The binder covers a surface of an SCP domain-containing protein from Paracoccaceae that comprises an exposed strand, neighboring helices and a loop rich in aromatic residues. The starting design is a 63-residue minibinder with two strands and a helix. All structures and effects on binding are computed, not measured.

Target sequence: MKTISALALCGALVLSACASTTEVALGPDGKPLPQVYKIGPGQQSEVTYRLLDSVNTLRQAKGAAPLQLNSELTAAAATHARDMSVQNRPWHFGSDGSSPLLRVQRSGYGGKLKGELISETYQTELETLAAWMEQKDTRDIVLDPTATDLGFAWYQEPQGKIWWTVVTGAAGPMAVAGL

Starting binder: MKIRIYMFNAETGKAGLFVVEDDDDDSSSSSSSSSEEEEEARRYREYNRPAAEAYRRRLRRRQ

Co-folded model of the target and the binder:
């Protein structure tokens, strides 16, 4: 009888398997494991705009114009986030030898690449942004007043590790003209 | 807790790895961990050296 898996959890410990999904994972000794931040499939817009809005609040405080979410840069970021997980390497080359510039060009982005930010962590997008703001070289990419566009994506492995990627660009058909 | 953050700056061609403490008490992190972090940052720059070199060559060619 496996009602311990359904009803005992519901009544004795926590609101159980009926409404409360994945309340607590248990270790081999039966004790709760630490909670892992998980991004569900319905949360992608929420996470994306939470990061974007936070970036733009920080930019506004410095007098920089807000960044616009860009689908081409986001595609480049998403491809690289997955690729870093496949490689298990947090670096700027893709497994195909691509640089950040080549990936942005391949995405069809018409502007100029400004920078790429990466983190490999179990933490949230906002904790990751806070870490990027702690170091001048990463902070300068976030706050670069010449950037106009942001791409943002991540890949989360089943056990919870997240590969975060931001790509920033300076918009415009001007990059095609070479001016 | 330590957070590893990484960047590539397309204007300079610089790639970097930095380690950030999650607590704001930097005094506890100043001792032995800085040499391990420096070695890790050095390896990170080495991993990215080909991309950085190729980008800097393109930057010079545009000049």
């Amino acid at each position: 009888m496996k009602t311990i898996s359904a009803l005992a959890l519901c009544g004795a410990l926590v609101l159980s398997a009926c409404a409360s999904t994945t309340e607590v994972a248990l270790g081999p000794d039966g004790k709760p494991l630490p909670q892992v931040y998980k991004i569900g499939p319905g949360q992608q817009s929420e996470v994306t705009y939470r990061l974007l809005d936070s970036v733009n609040t920080l930019r506004q405080a410095k007098g920089a114009a807000p960044l616009q979410l860009n689908s081409e840069l986001t595609a480049a970021a998403a491809t690289h986030a997955r690729d870093m997980s496949v490689q298990n390497r947090p670096w700027h080359f893709g497994s195909d030898g691509s640089s950040p510039l080549l990936r942005v060009q391949r995405s069809g982005y018409g502007g100029k690449l400004k920078g790429e930010l990466i983190s490999e962590t179990y933490q949230t997008e906002l904790e990751t942004l806070a870490a990027w703001m702690e170091q001048k070289d990463t902070r300068d990419i976030v706050l670069d007043p010449t950037a106009t566009d942001l791409g943002f994506a991540w890949y989360q492995e089943p056990q919870g590790k997240i590969w975060w990627t931001v790509v920033t660009g300076a918009a415009g058909p001007m990059a095609v003209a070479g001016l | 807790m330590k957070i590893r953050i990484y960047m590539f700056n397309a204007e300079t061609g610089k790639a970097g790895l930095f380690v950030v403490e999650d607590d704001d008490d930097d005094s506890s992190s100043s001792s032995s961990s800085s040499s391990e972090e420096e070695e890790e940052a050095r390896r990170y720059r080495e991993y990215n050296r080909p991309a950085a070199e190729a980008y800097r060559r393109r930057l010079r060619r545009r000049q």

The binder's first strand pairs with target Lys114, Glu116 and Ile118, and its helix lies against target Trp91, His92 and Phe93. Each candidate is made from, and compared with, the baseline: the best design so far. Mutations always refer to the binder.

## Candidate 1

Ile5 to Val, Tyr44 to Trp and Ala51 to Phe are introduced together. Strand residue Ile5 rests against target Ala131, Trp132, Gln135 and Thr138. In the helix, Tyr44 contacts target Trp91 and hydrogen-bonds to His92, while Ala51 touches Phe93.

The combination is predicted to favor binding and becomes the baseline. Val5 keeps its predecessor's neighbors except Gln135, Trp44 hydrogen-bonds to the backbone of target Pro90, and Phe51 meets Phe93. Larger rings may cover the aromatic loop better, but no single mutation can be credited.

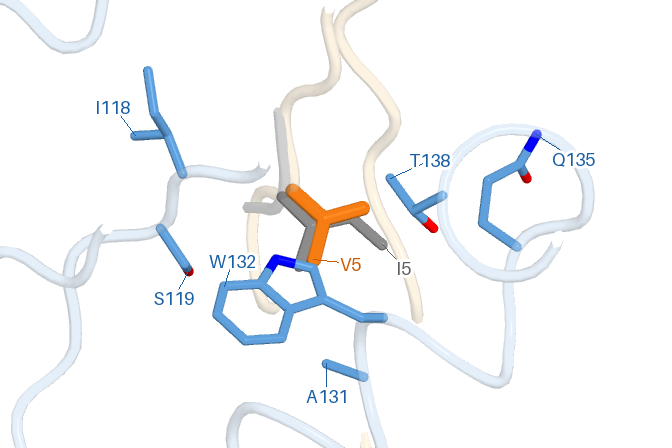
Ile5 to Val near target Ala131, Trp132, Gln135 and Thr138, with the old side chain gray, the new one orange and target residues blue. These views use one predicted model apiece and draw its polar contacts as dashes; some don't hold up in repeat predictions, and the text doesn't count them.

## Candidate 2

Ala10 to Arg alters a loop residue that touches target Leu113 and Lys114 and pairs with the Lys114 backbone.

Predicted binding strength is lower than for the baseline. Arg10 keeps these contacts and reaches target Leu101 and Lys112, but binder Glu11 no longer rests against Lys114. A long, positive side chain may sit poorly among these lysines.

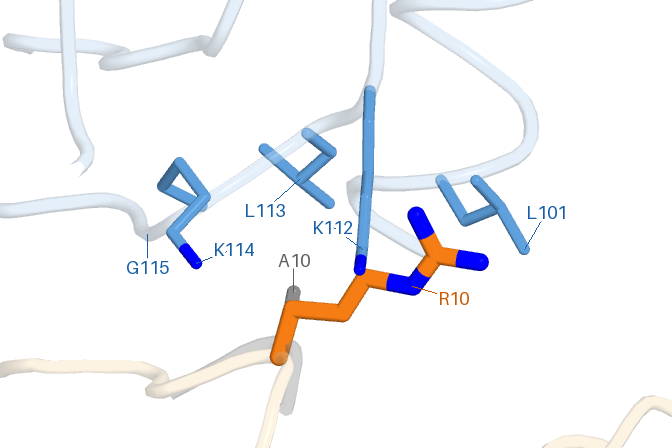
Ala10 to Arg beside target Leu101, Lys112, Leu113 and Lys114.

## Candidate 3

Ala15 to Val changes a second-strand residue that only grazes target His92.

Modelled binding is essentially unaffected, and the baseline stays. Val15 is just as marginal a contact, which probably explains why the added bulk matters little.

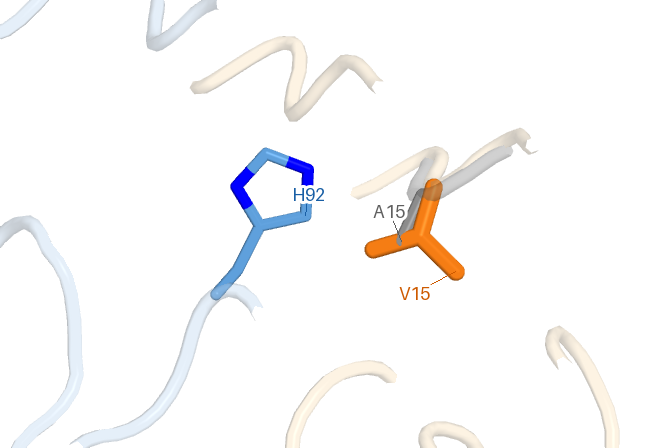
Ala15 to Val near target His92.

## Candidate 4

Asn48 to Gln lengthens a helix residue that, in the baseline, makes only faint contact with target His92 and Phe93.

The variant comes out ahead in predicted affinity and is carried forward. Gln48 lies against target Trp91 and Phe93, and binder Phe51 now reaches Trp91 too. The extra methylene probably lets the side chain span the gap to these rings.

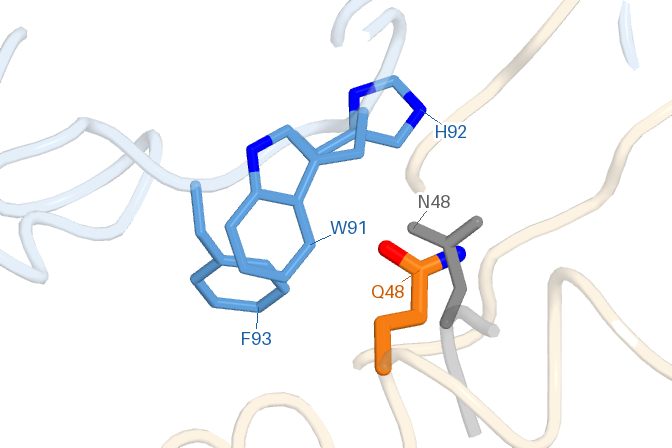
Asn48 to Gln with target Trp91, His92 and Phe93.

## Candidate 5

Gln48 to Gly removes the side chain lying against target Trp91 and Phe93.

The binder is expected to be far looser than the baseline. Gly48 has no stable contact, and binder Trp44 loses its interactions with target Pro90 and His92. Lost packing and glycine's tendency to weaken helices are both plausible causes.

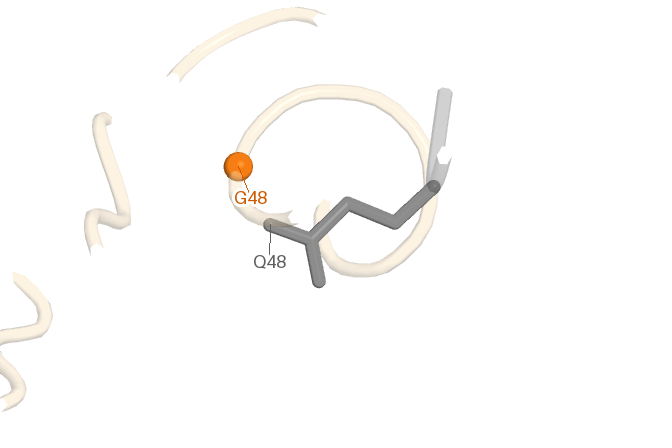
Gln48 to Gly, with the old binder laid onto the new pose.

## Candidate 6

Arg4 to Val is combined with Asp22 to Asn and Arg62 to Lys. The backbone of strand residue Arg4 hydrogen-bonds to target Ser119. Loop residue Asp22 brushes target Gln123, and Arg62, near the helix end, brushes Leu101 and Gln105.

Together these mutations appear strongly unfavorable to predicted binding. The binder cannot be placed reliably on the target, so there are no contacts to identify the cause.

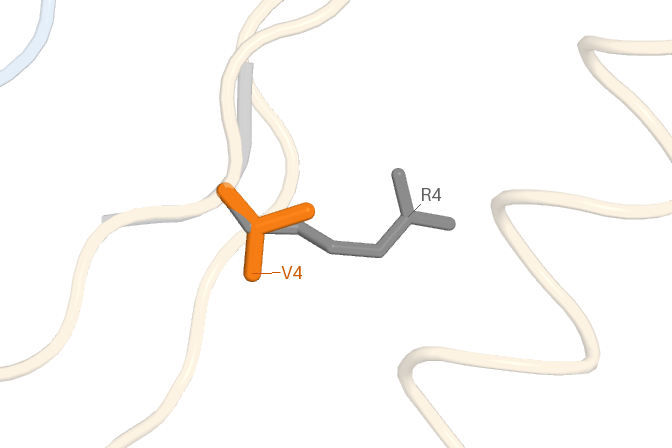
Close-up of Arg4 to Val.

## Candidate 7

Glu11 to Ser replaces a loop residue that forms a salt bridge with target Lys114.

Computed binding strength falls below the baseline. The short, neutral serine scarcely reaches Lys114, suggesting that the lost charge pairing matters.

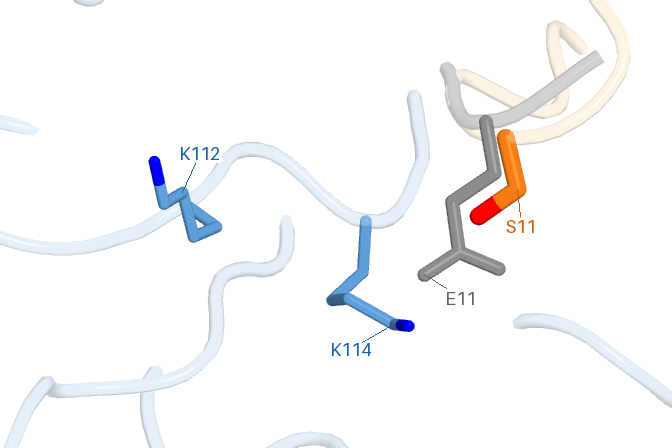
Glu11 to Ser near target Lys112 and Lys114.

## Candidate 8

Ala10 to Ile puts a branched, nonpolar side chain on the loop residue that touches target Leu113 and Lys114.

Predicted binding suffers greatly. Ile10 retains both contacts and the backbone pairing, so the contacts do not explain the loss. Since arginine also fares poorly, size or loop geometry may matter more here than charge alone.

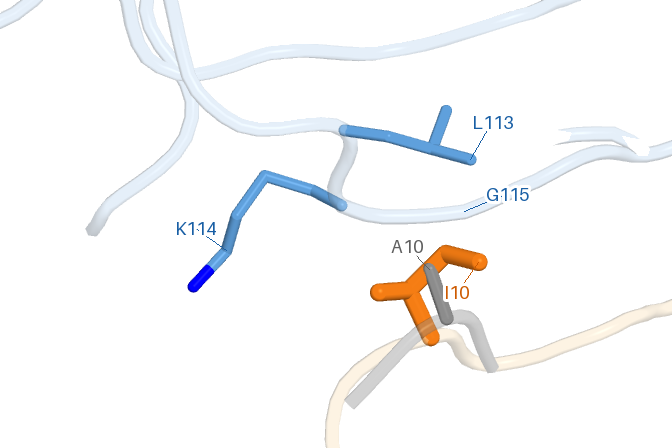
Ala10 to Ile beside target Leu113, Lys114 and Gly115.

## Candidate 9

Arg4 to Leu accompanies Ser27 to His and Tyr55 to Gly. Arg4 bonds through its backbone to target Ser119. In the helix, Ser27 has no lasting target contact, while Tyr55 covers target Ser99 and Leu101.

The modelled affinity comes out far behind the baseline, and the binder shifts on the target. Leu4 keeps the backbone bond and His27 stays clear, but Gly55 gives up the tyrosine's contacts and Trp44 loses target Pro90 and His92. Removing a ring and loosening the helix could account for this, though the mutations are not separated.

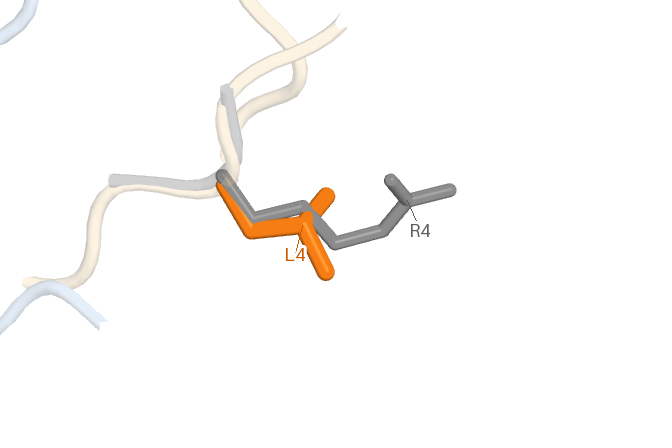
Close-up of Arg4 to Leu.

## Candidate 10

Lys14 to Glu is paired with two reversions, Trp44 to Tyr and Phe51 to Ala. Lys14, on the second strand, forms a salt bridge with target Asp137. Trp44 contacts target Pro90, Trp91 and His92, and Phe51 contacts Trp91 and Phe93.

The binder is predicted to be looser than the baseline. Tyr44 preserves the tryptophan's contacts, but Glu14 loses the salt bridge, and neither Ala51 nor Gln48 reaches Trp91. Charge reversal and thinner aromatic packing may both contribute.

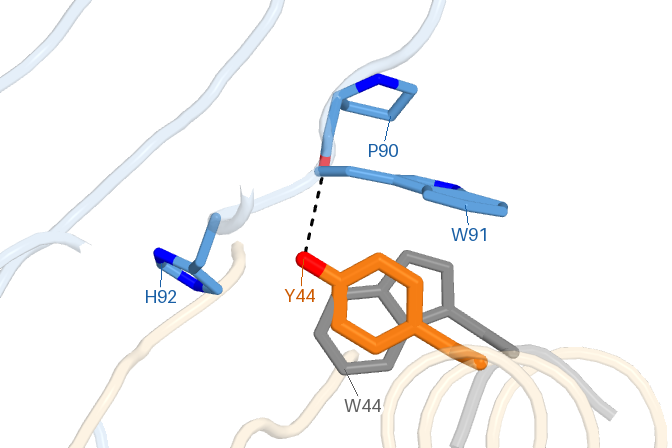
Trp44 to Tyr against target Pro90, Trp91 and His92.

## Candidate 11

Ser34 to Thr adds a methyl group to a helix residue with no consistent target contact.

The mutation seems inconsequential for predicted binding and is not kept. Thr34 also stays off the interface, the likely reason it has little effect.

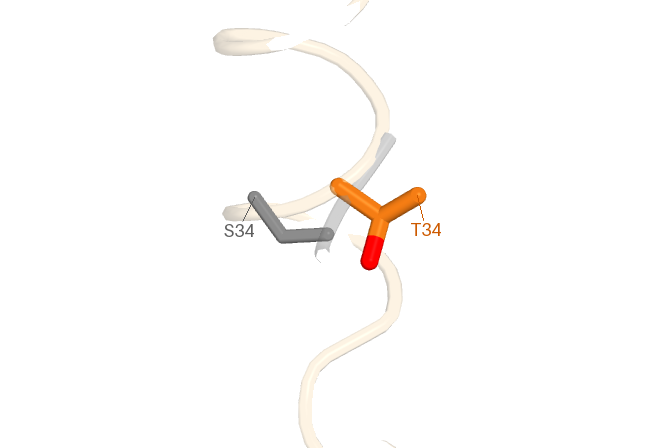
Close-up of Ser34 to Thr.

## Candidate 12

Ala52 to Val enlarges a helix residue that just brushes target Phe93.

Predicted binding strength is higher, and this variant becomes the baseline. Val52 sits against Phe93, probably burying more of its ring. Binder Glu11 also gains a salt bridge with target Lys112, away from the mutated site.

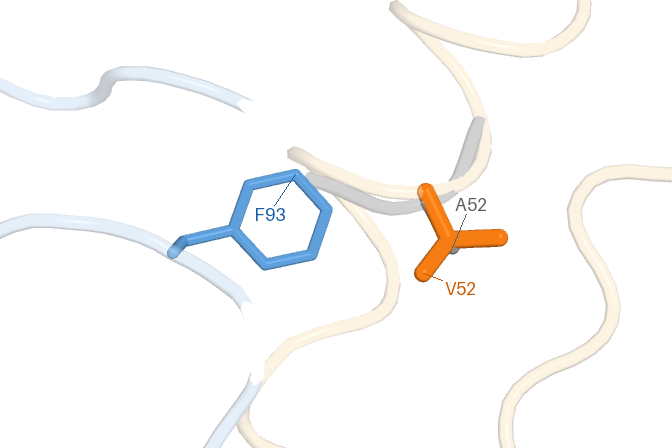
Ala52 to Val beside target Phe93.

## Candidate 13

Met7 to Lys, Phe18 to Tyr and Ser29 to Gly are made together. Met7, on the first strand, lies against target Asp137, Thr138 and Ile141, with its backbone bonded to His92. Phe18, on the second, touches target Gln135 and Asp137, while helix residue Ser29 has no stable contact.

Computed binding suffers severely, and no dependable bound arrangement emerges. A charge beside Ile141 may be costly, but this candidate does not isolate it.

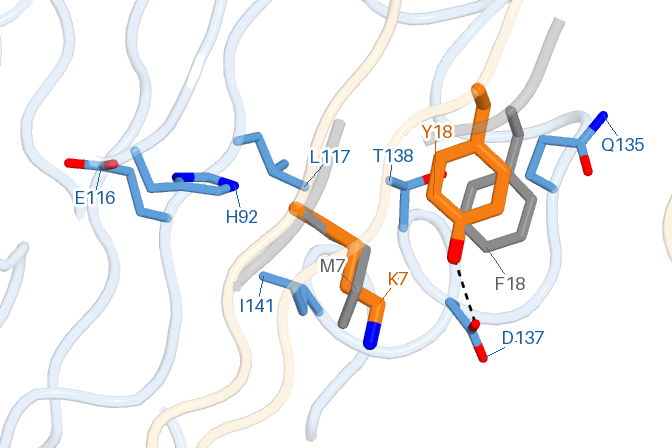
Met7 to Lys and Phe18 to Tyr near target Gln135, Asp137, Thr138 and Ile141.

## Candidate 14

Met7 to Arg changes only the residue lying against target Asp137, Thr138 and Ile141.

The expected affinity comes out far behind the baseline. Arg7 keeps those neighbors and forms a salt bridge with Asp137, but binder Lys14 loses its own bridge to that residue and the binder shifts. The site appears to prefer a nonpolar side chain, consistent with the lysine-containing candidate.

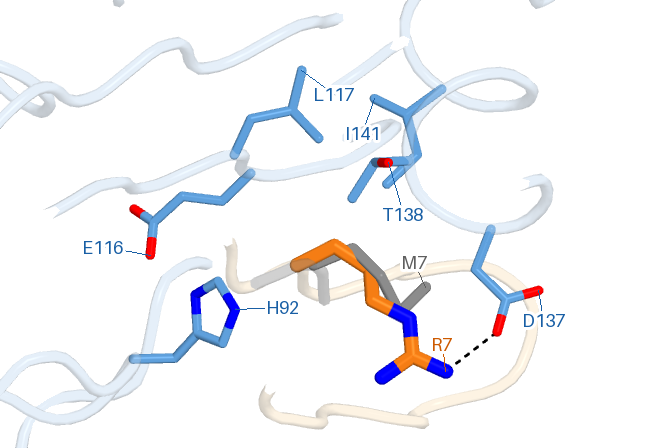
Met7 to Arg among target His92, Asp137, Thr138 and Ile141.

## Candidate 15

Ile3 to Leu, Arg4 to Ser and Tyr47 to Phe are combined. On the strand, Ile3 touches target Ala131 and the Arg4 backbone bonds to Ser119. Helix residue Tyr47 rests on target Arg89 and Trp91 and hydrogen-bonds to Arg89.

The binder is predicted to be much looser, and its placement is too uncertain to assign contacts. Phenylalanine lacks the tyrosine's hydroxyl, which may matter. Every candidate replacing Arg4 also fares badly, but each carries other mutations.

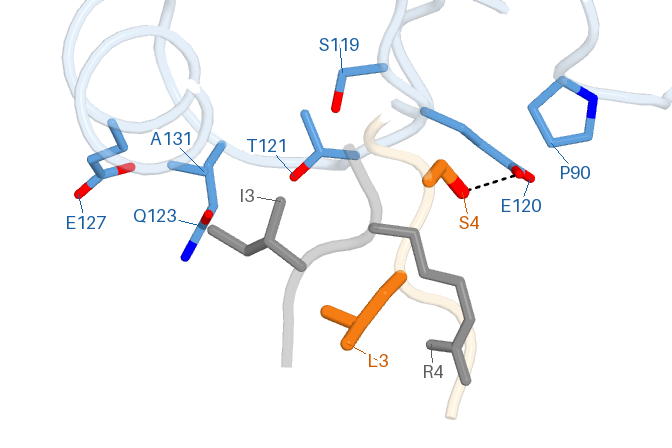
Arg4 to Ser and Ile3 to Leu near target Ser119, Glu120, Gln123 and Ala131.

## The final design

Candidate 12 is the best overall, carrying Ile5 to Val, Tyr44 to Trp, Asn48 to Gln, Ala51 to Phe and Ala52 to Val. It is predicted to bind far better than the starting design, with a confidently modelled interface.

Final binder: MKIRVYMFNAETGKAGLFVVEDDDDDSSSSSSSSSEEEEEARRWREYQRPFVEAYRRRLRRRQ

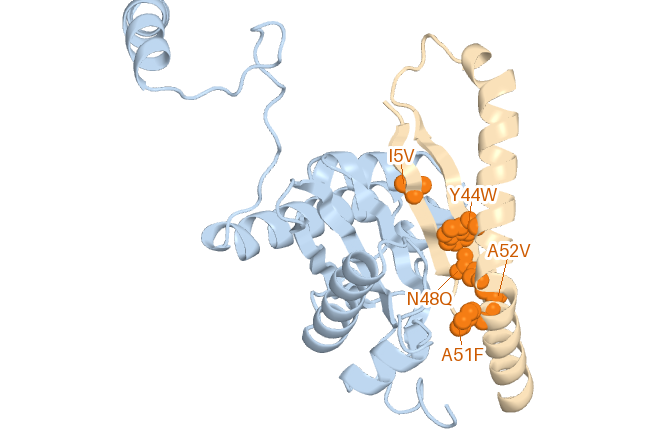
The final complex, with the target pale blue, the binder pale orange and side chains that differ from the start as orange spheres.

## What the target favors

The predictions favor a binder strand paired with target Lys114, Glu116 and Ile118. Along it, binder Val5 packs near target Trp132, Tyr6 against Pro90 and Ile118, and nonpolar Met7 against Thr138 and Ile141. The following loop does best with small Ala10 and acidic Glu11 beside the target's lysines, while binder Lys14 complements target Asp137.

On the binder helix, the predictions favor close coverage of target Trp91 and Phe93. The clearest individual support is for the reach of Gln48 and the modest nonpolar bulk of Val52. Aromatics at binder positions 44, 47, 51 and 55 complete this face, although they, like Arg4, were changed only in combinations.

The predictions argue against positive charge at binder position 7, bulk at 10, loss of the acid at 11 and glycine at 48. Small changes at peripheral positions 15 and 34 offer no predicted gain.